# Side-chain substitutions in a minibinder against a WH1 domain-containing protein

The starting design was a helical minibinder of 79 residues, modelled against a WH1 domain-containing protein from *Macrostomum lignano*.

Target sequence: LWAEVFTASDNDEAWRRLSDDVVPLNITADHGRCGLLLRLEAKDNRRSEPVLLADVDQRATRMFQATDCFVYWKDEERKCNYGLNFAATGDAEKFMDCFA

Starting binder: MSAEERAELYRVLMRGFKEQMREYRKATGRRVPFETYLEIRNLIARAAEEGLSSEESIRRVLEEAAEILREAERKARAQ

In silico complex, binder last:
């Protein structure tokens, strides 16, 4: 999956970029457990630090979709929103399918 | 449609859109509004997914993007 990464404060309408362009997004789960926690890692291969590294509760987190490509959610621990703008609409669907 | 073909078309369309965004900033002194950015990115994603790779199709997609940007510029000036 490839996506641009954005963030906004909890009451801020202004999304700001965390990535300059689309970056690879990796989603991993605990293979020994039913994947209740999904780890999201967005990392530009040219840098050592990920643009986004977050653990998301697969069943409890509400995912919102503003366009065919843009999905976002609230991170309660950090008190902010994260948004992913996928390069393809099919990739946004695959991402959303990870969360029931 | 191959992932490589889709990725190349996406890059071509994004190159044109990035140029349009630079022109928008020069004309208005502001960056493209985020909702407008998302709208055009959605247009580009759909075009790449559909495999609209002909030179005419690329031109038409970028013309549609330009129309969307002109509408955003008109709204910004009405403030």
């Amino acid at each position: 999956l490839w996506a641009e990464v954005f963030t906004a404060s909890d009451n801020d309408e202004a999304w700001r970029r965390l990535s300059d362009d689309v970056v690879p997004l990796n989603i991993t789960a605990d293979h020994g457990r039913c994947g209740l926690l999904l780890r999201l890692e967005a990392k530009d291969n040219r840098r050592s630090e990920p643009v986004l590294l977050a653990d998301v509760d697969q069943r409890a987190t509400r995912m919102f979709q503003a366009t065919d490509c843009f999905v976002y959610w609230k991170d309660e621990e950090r008190k902010c929103n994260y948004g992913l703008n996928f390069a393809a609409t099919g990739d946004a669907e695959k991402f959303m399918d990870c969360f029931a | 449609m191959s992932a490589e073909e889709r990725a190349e078309l996406y890059r071509v369309l994004m190159r044109g859109f990035k140029e349009q965004m630079r022109e928008y900033r020069k004309a208005t002194g502001r960056r493209v509004p985020f909702e407008t950015y998302l709208e055009i990115r959605n247009l580009i994603a759909r075009a790449a997914e559909e495999g609209l790779s002909s030179e005419e199709s690329i031109r038409r997609v970028l013309e549609e993007a330009a129309e969307i940007l002109r509408e955003a510029e008109r709204k910004a000036r009405a403030q």

The binder's second helix supplied most of the interface. Its Phe34 lay against the target's Phe6, Trp15 and Phe70, and its Leu38 against Thr67 and Phe70. Binder Tyr37 and Arg41 engaged target Glu4, binder Asn42 and Arg46 engaged target Asp68, and binder Glu49 hydrogen-bonded to target Thr89. From the first helix, Tyr10 rested on target Val22 and Ala87, while Lys18 formed a salt bridge with target Asp21.

All structures and binding outcomes described here came from computation, not experiment. Substitutions were made in the binder, each time on the best design so far, termed the template.

## 1. Ala45→Ile/Arg46→Gln

Predicted affinity was far lower with Ala45→Ile/Arg46→Gln. The larger Ile45 settled against target Ala87, but neutral Gln46 could not retain the salt bridge to target Asp68. Binder Asn42 also lost its hold on that aspartate, suggesting that the added nonpolar contact was poor compensation for a disrupted polar network.

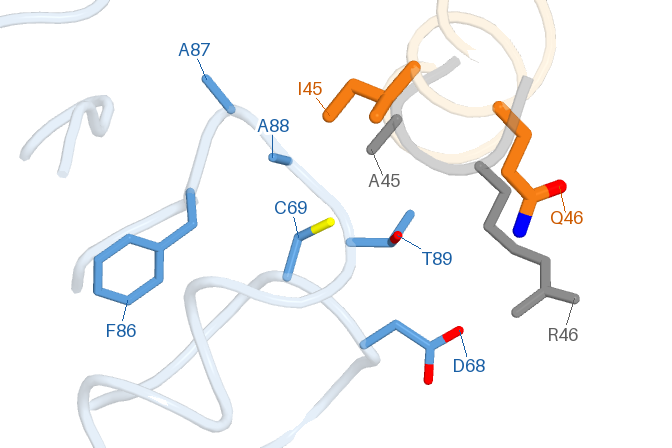
Ala45→Ile/Arg46→Gln near target Asp68, Ala87 and Thr89, with old side chains gray, new ones orange and target residues blue. In every panel, a dashed line is a polar contact in that particular model; the text goes by what most predictions agree on, which may be fewer bonds.

## 2. Arg41→Glu/Ala45→Ile

Arg41→Glu/Ala45→Ile was computed to be highly unfavorable, and the binder could not be placed reliably. Arg41 had formed a salt bridge with target Glu4 and a hydrogen bond to the backbone of target Phe86. A glutamate would probably repel Glu4, although Ile45 may also have contributed.

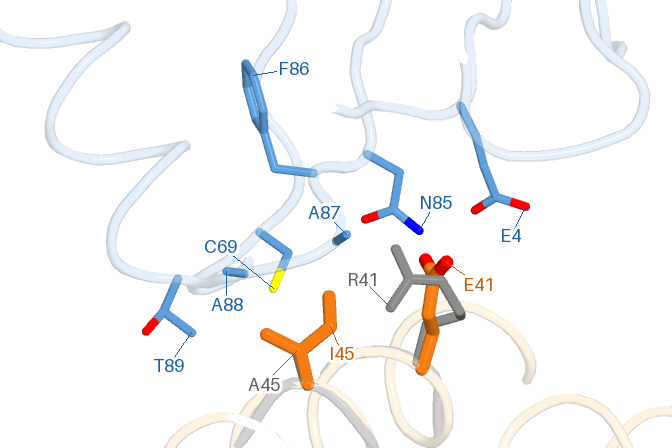
Arg41→Glu/Ala45→Ile laid onto the template's pose, beside target Glu4, Phe86 and Ala87.

## 3. Leu38→Asp/Arg46→Tyr

The predicted effect of Leu38→Asp/Arg46→Tyr was strongly negative. The design gave up the leucine covering target Thr67 and Phe70, along with the positive charge facing target Asp68. No dependable binding geometry emerged, and the cost could not be divided between the substitutions.

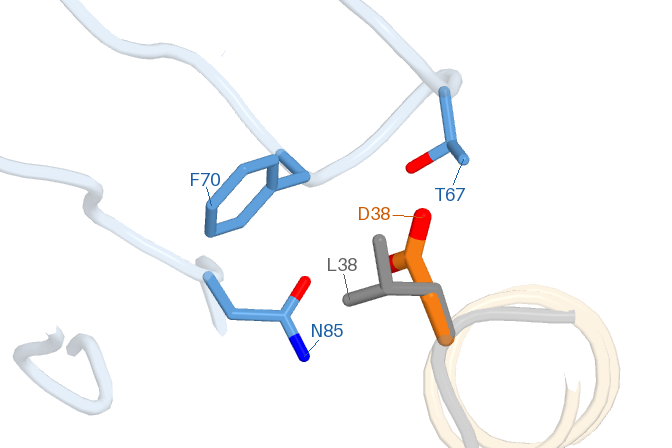
Leu38→Asp superimposed on the template's pose, near target Thr67, Phe70 and Asn85.

## 4. Tyr10→Leu/Arg46→Ser

Tyr10→Leu/Arg46→Ser was predicted to destabilize the complex severely. Leu10 still met target Ala87 but no longer covered Val22. The short Ser46 only grazed target Thr89, and the salt bridge to Asp68 was gone. Either loss could have mattered, though removal of Arg46 was becoming a recurring feature of unfavorable designs.

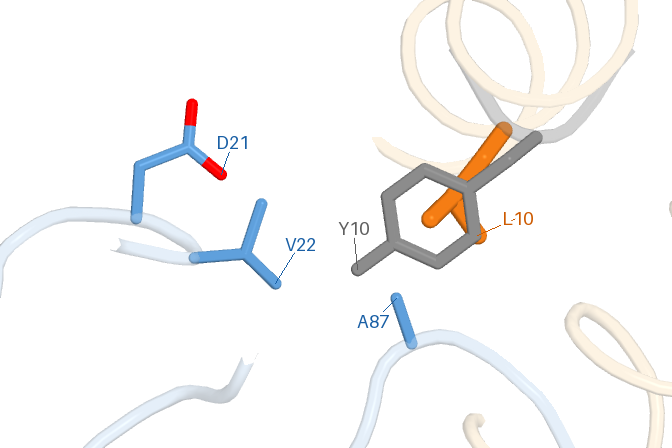
Tyr10→Leu beside target Asp21, Val22 and Ala87.

## 5. Phe34→Trp/Arg46→Trp

With Phe34→Trp/Arg46→Trp, predicted affinity was much lower and the binder's position uncertain. An indole may be too bulky for the space among target Phe6, Trp15 and Phe70. However, the charge that paired with target Asp68 was removed at the same time, so crowding remained a conjecture.

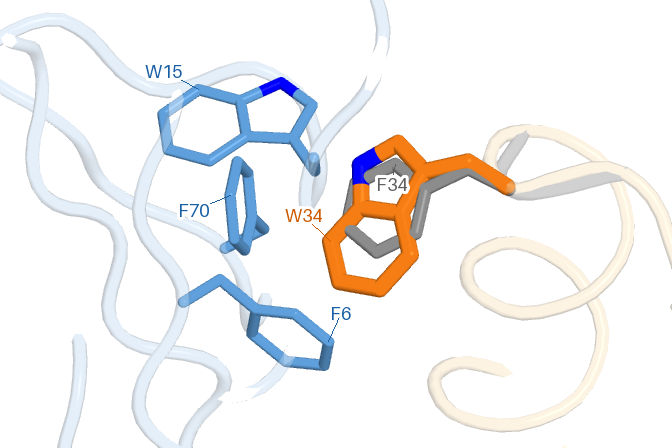
Phe34→Trp laid onto the template's pose, among target Phe6, Trp15 and Phe70.

## 6. Phe34→Val/Arg41→Lys

Phe34→Val/Arg41→Lys had a large negative predicted effect and yielded no trustworthy model of the complex. Valine offers the target's aromatic cluster much less surface than phenylalanine. Lysine keeps the charge but lacks arginine's branched array of hydrogen-bond donors, which plausibly allowed Arg41 to span target Glu4 and the Phe86 backbone.

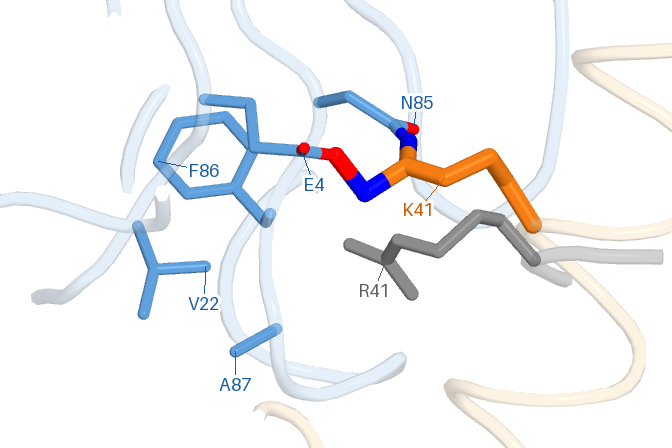
Arg41→Lys with target Glu4, Asn85 and Phe86.

## 7. Tyr10→Phe/Asn42→Leu

Predicted affinity was higher with Tyr10→Phe/Asn42→Leu, and this design became the template. Phe10 preserved the contact with target Val22 and Ala87, so the tyrosine hydroxyl appeared dispensable. Leu42 surrendered asparagine's hydrogen bonds to target Asp68 and only brushed the surface. The contacts did not explain the gain; leucine's greater helix propensity is one possible cause.

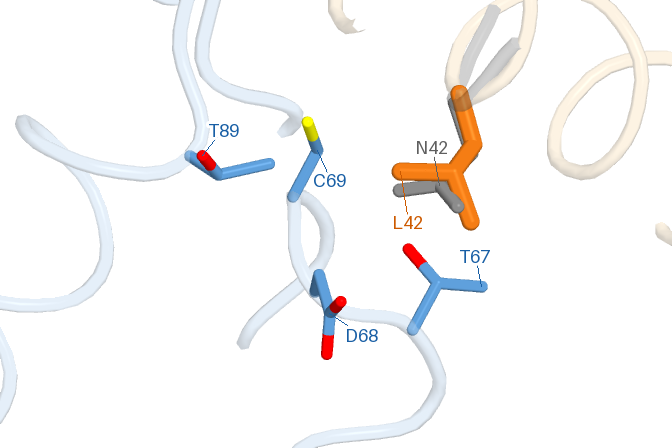
Asn42→Leu near target Asp68, Cys69 and Thr89.

## 8. Phe34→Leu/Glu49→Asp

Against the new template, Phe34→Leu/Glu49→Asp was computed to be unfavorable. Leu34 reached target Phe6 and Trp15 but not Phe70, while Asp49 kept the hydrogen bonds to target Thr89 without lying closely against it. The smaller side chains apparently fitted less snugly, despite new contacts from binder Arg6 and Tyr37.

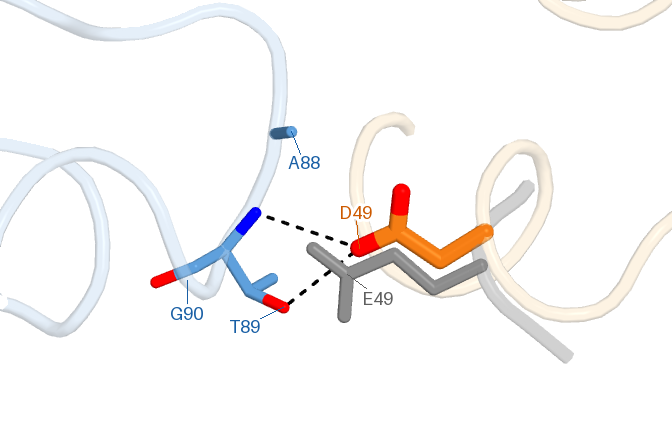
Glu49→Asp beside target Ala88, Thr89 and Gly90.

## 9. Leu38→Ser/Arg41→Phe

A marked destabilization was predicted for Leu38→Ser/Arg41→Phe. Ser38 lost touch with target Thr67 and Phe70. Phe41 spread across target Glu4, Cys69 and Asn85 through Ala87, but its ring could supply neither arginine's salt bridge nor its hydrogen bond. Broad contact seemed an inadequate replacement for polar complementarity.

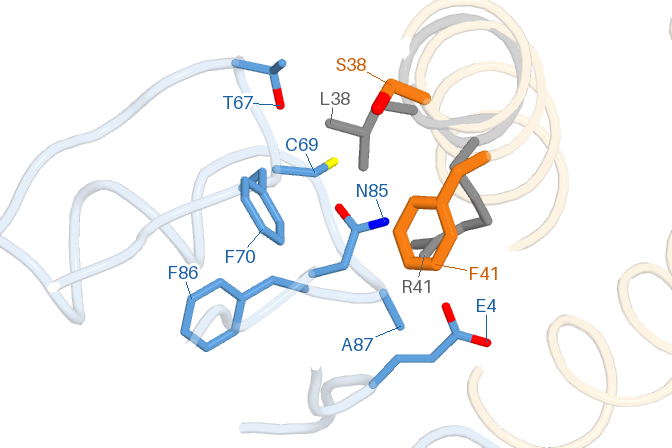
Leu38→Ser/Arg41→Phe with target Glu4, Thr67, Phe70 and Phe86.

## 10. Arg41→His/Glu49→Leu

Arg41→His/Glu49→Leu lowered predicted affinity sharply. His41 hydrogen-bonded to target Glu4, Asn85 and the Phe86 backbone, yet this usually neutral residue formed no salt bridge. Leu49 lost the hydrogen bonds to target Thr89 and scarcely reached it. The decline could have arisen at either site.

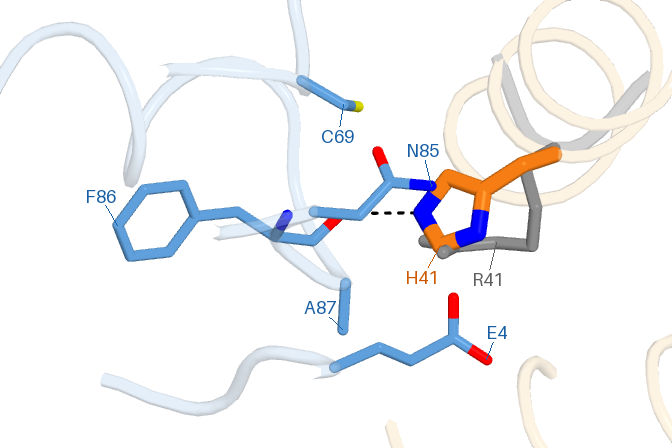
Arg41→His among target Glu4, Cys69, Asn85 and Phe86.

## 11. Phe34→Ile/Leu42→Met

Phe34→Ile/Leu42→Met was computed to be very unfavorable, leaving the binding mode unresolved. Because Leu42 had made only marginal contact, the likelier cause lay at position 34, where a β-branched isoleucine would poorly mimic a flat ring among the target's aromatics. Neither substitution was tested alone.

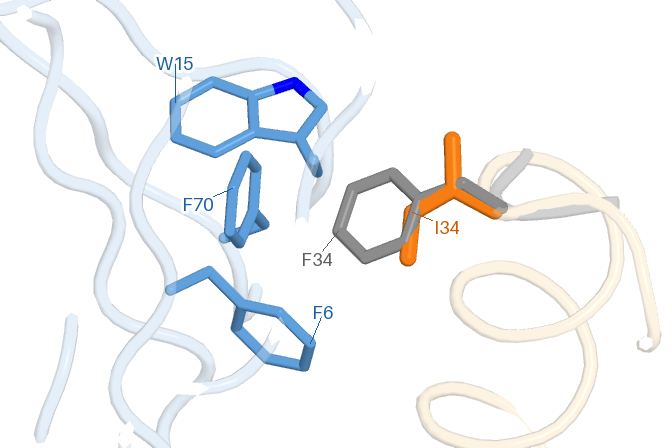
Phe34→Ile superimposed on the template's pose, with target Phe6, Trp15 and Phe70.

## 12. Phe10→Thr/Leu38→Asp

Predicted affinity was essentially unchanged by Phe10→Thr/Leu38→Asp, and the template was retained. Thr10 left target Val22 but hydrogen-bonded to the Ala87 backbone, while Asp38 exchanged leucine's packing for a hydrogen bond to target Asn85. Elsewhere, binder Ala7 met target Trp2, and binder Glu49 lost its hydrogen bonds to Thr89. Gains and losses apparently balanced, so aspartate at position 38 was tolerable in this setting.

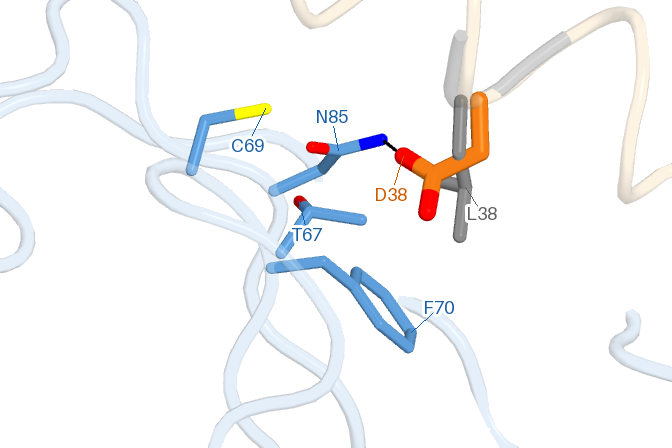
Leu38→Asp near target Thr67, Phe70 and Asn85.

## 13. Phe10→Tyr/Ala45→Asn

For Phe10→Tyr/Ala45→Asn, the predicted effect was heavily negative. Asn45 hydrogen-bonded to the backbone of target Phe86 as binder Arg41 lost its own bond there, and the restored Tyr10 made no lasting contact. Since tyrosine had fitted in the starting design, competition between Asn45 and Arg41 was a plausible explanation.

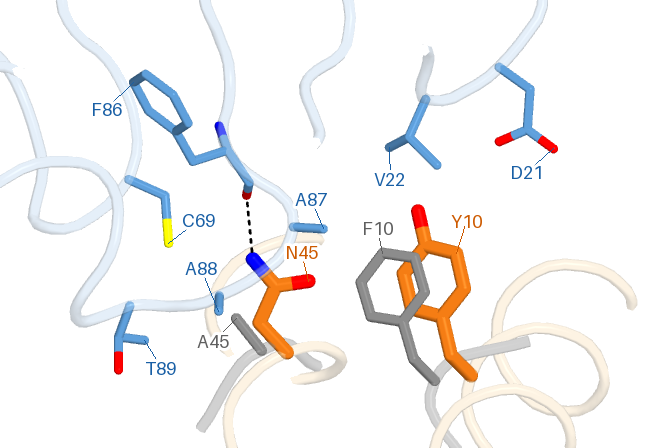
Phe10→Tyr/Ala45→Asn with target Val22, Phe86 and Ala87.

## 14. Ala7→Leu/Leu13→Ile

Ala7→Leu/Leu13→Ile was predicted to stabilize the complex, and both first-helix substitutions were carried forward. Whereas Ala7 had made no persistent contact, Leu7 reached target Trp2, whose broad indole suits a nonpolar partner. Position 13 did not engage the target before or after. The new packing probably explained the gain, although an indirect contribution from Ile13 could not be excluded.

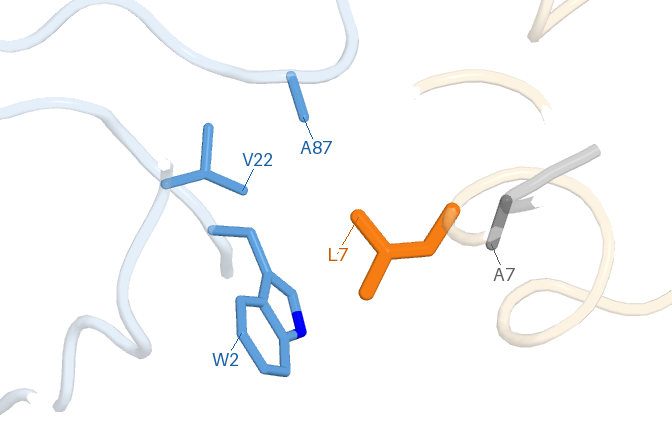
Ala7→Leu beside target Trp2, Val22 and Ala87.

## 15. Arg11→Gln/Phe34→Tyr

Arg11→Gln/Phe34→Tyr gave far lower predicted affinity than the updated template. Position 11 remained peripheral. Tyr34 lay against target Trp15 and hydrogen-bonded to it, but lost Phe6 and Phe70. Accommodating the hydroxyl may have drawn the ring out of its nonpolar seat.

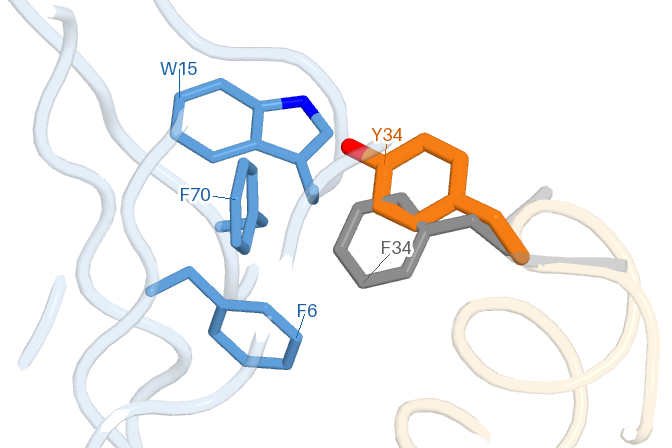
Phe34→Tyr among target Phe6, Trp15 and Phe70.

## 16. Arg31→Glu/Glu67→Arg

The predicted effect of Arg31→Glu/Glu67→Arg was neutral, and the pair was not adopted. Binder position 31 lay in a loop and position 67 in the third helix. Neither held a stable contact with the target in either design, which probably explained the tolerance of charge reversal.

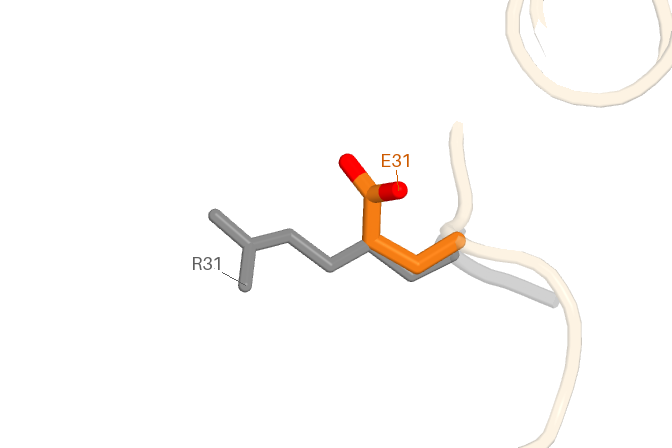
Arg31→Glu, with no target residue near enough to be drawn.

## 17. Arg70→Glu/Arg77→Leu

Arg70→Glu/Arg77→Leu left predicted affinity about the same, so the template stood. Both positions belonged to the binder's third helix, and neither the old nor the new side chains engaged the target.

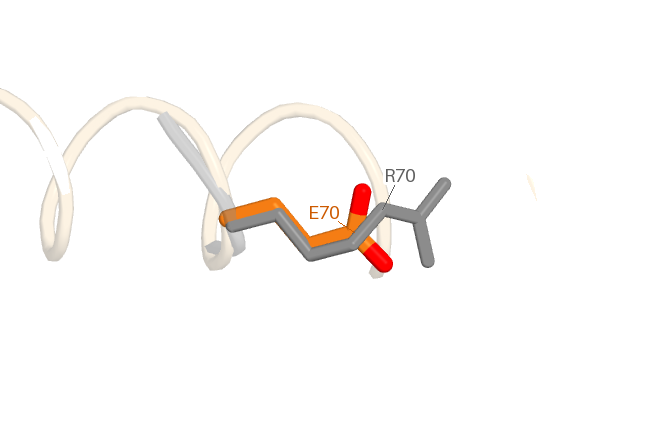
Arg70→Glu, with no target residue within drawing range.

## 18. Phe10→Val/Glu49→Ser

Phe10→Val/Glu49→Ser was computed to be unfavorable. Val10 lost target Val22 and merely skimmed Ala87. Ser49 still hydrogen-bonded to target Thr89, but lacked glutamate's bond to its backbone and the packing against Ala88 and Thr89. Binder Arg41 also released the Phe86 backbone, suggesting a wider loosening along this stretch of the target.

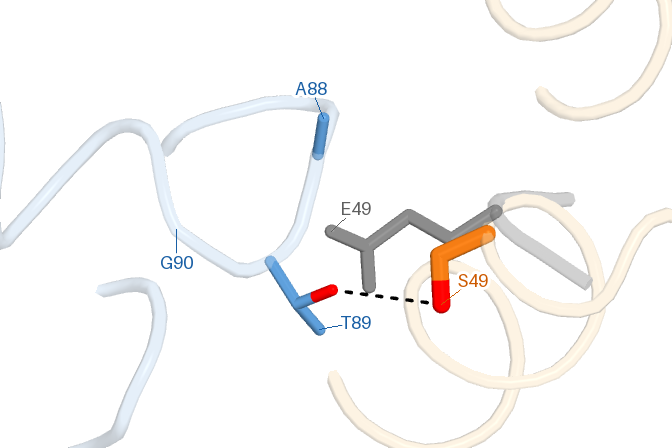
Glu49→Ser near target Ala88, Thr89 and Gly90.

## The resulting binder and the target's preferences

Design 14 was the best overall, carrying Ala7→Leu/Tyr10→Phe/Leu13→Ile/Asn42→Leu. Its predicted affinity was higher than that of the starting design, and its interface was modelled with confidence.

Final binder: MSAEERLELFRVIMRGFKEQMREYRKATGRRVPFETYLEIRLLIARAAEEGLSSEESIRRVLEEAAEILREAERKARAQ

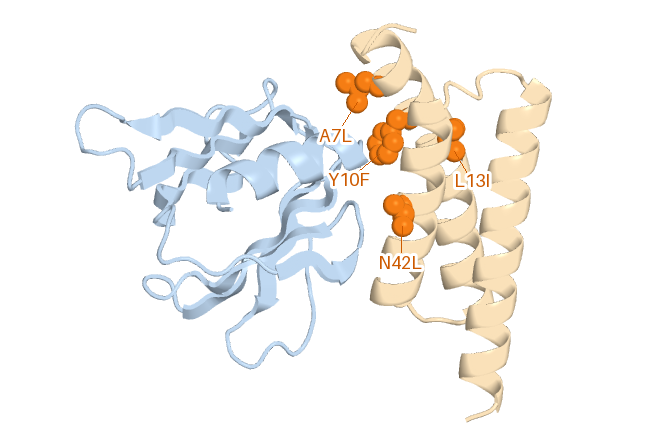
The whole final complex, with the target pale blue, the binder pale orange and side chains that differ from the start as orange spheres.

The predictions favored a second helix that matched the target's aromatic cluster and its acidic residues. At binder position 34, this meant phenylalanine against target Phe6, Trp15 and Phe70; designs with aliphatic, larger or hydroxyl-bearing replacements all fared worse. They also favored Arg41 between target Glu4 and the Phe86 backbone, Arg46 opposite target Asp68, and the full reach of Glu49 to target Thr89. Binder Tyr37, never varied, hydrogen-bonded to target Glu4 and Arg17 in the final model.

On the first helix, the preferred side chains were nonpolar: Leu7 against target Trp2, and Phe10 across target Val22 and Ala87. Binder Leu38 suited target Thr67 and Phe70, although one design with hydrogen-bonding residues at positions 10 and 38 broke even. Position 42 needed no hydrogen bond, and the loop and third-helix positions tested were permissive.

Because substitutions always came in pairs, these assignments remained inferences. Within that limit, the predictions argued against replacing Phe34, removing Arg41 or Arg46, shortening Glu49, or enlarging Ala45.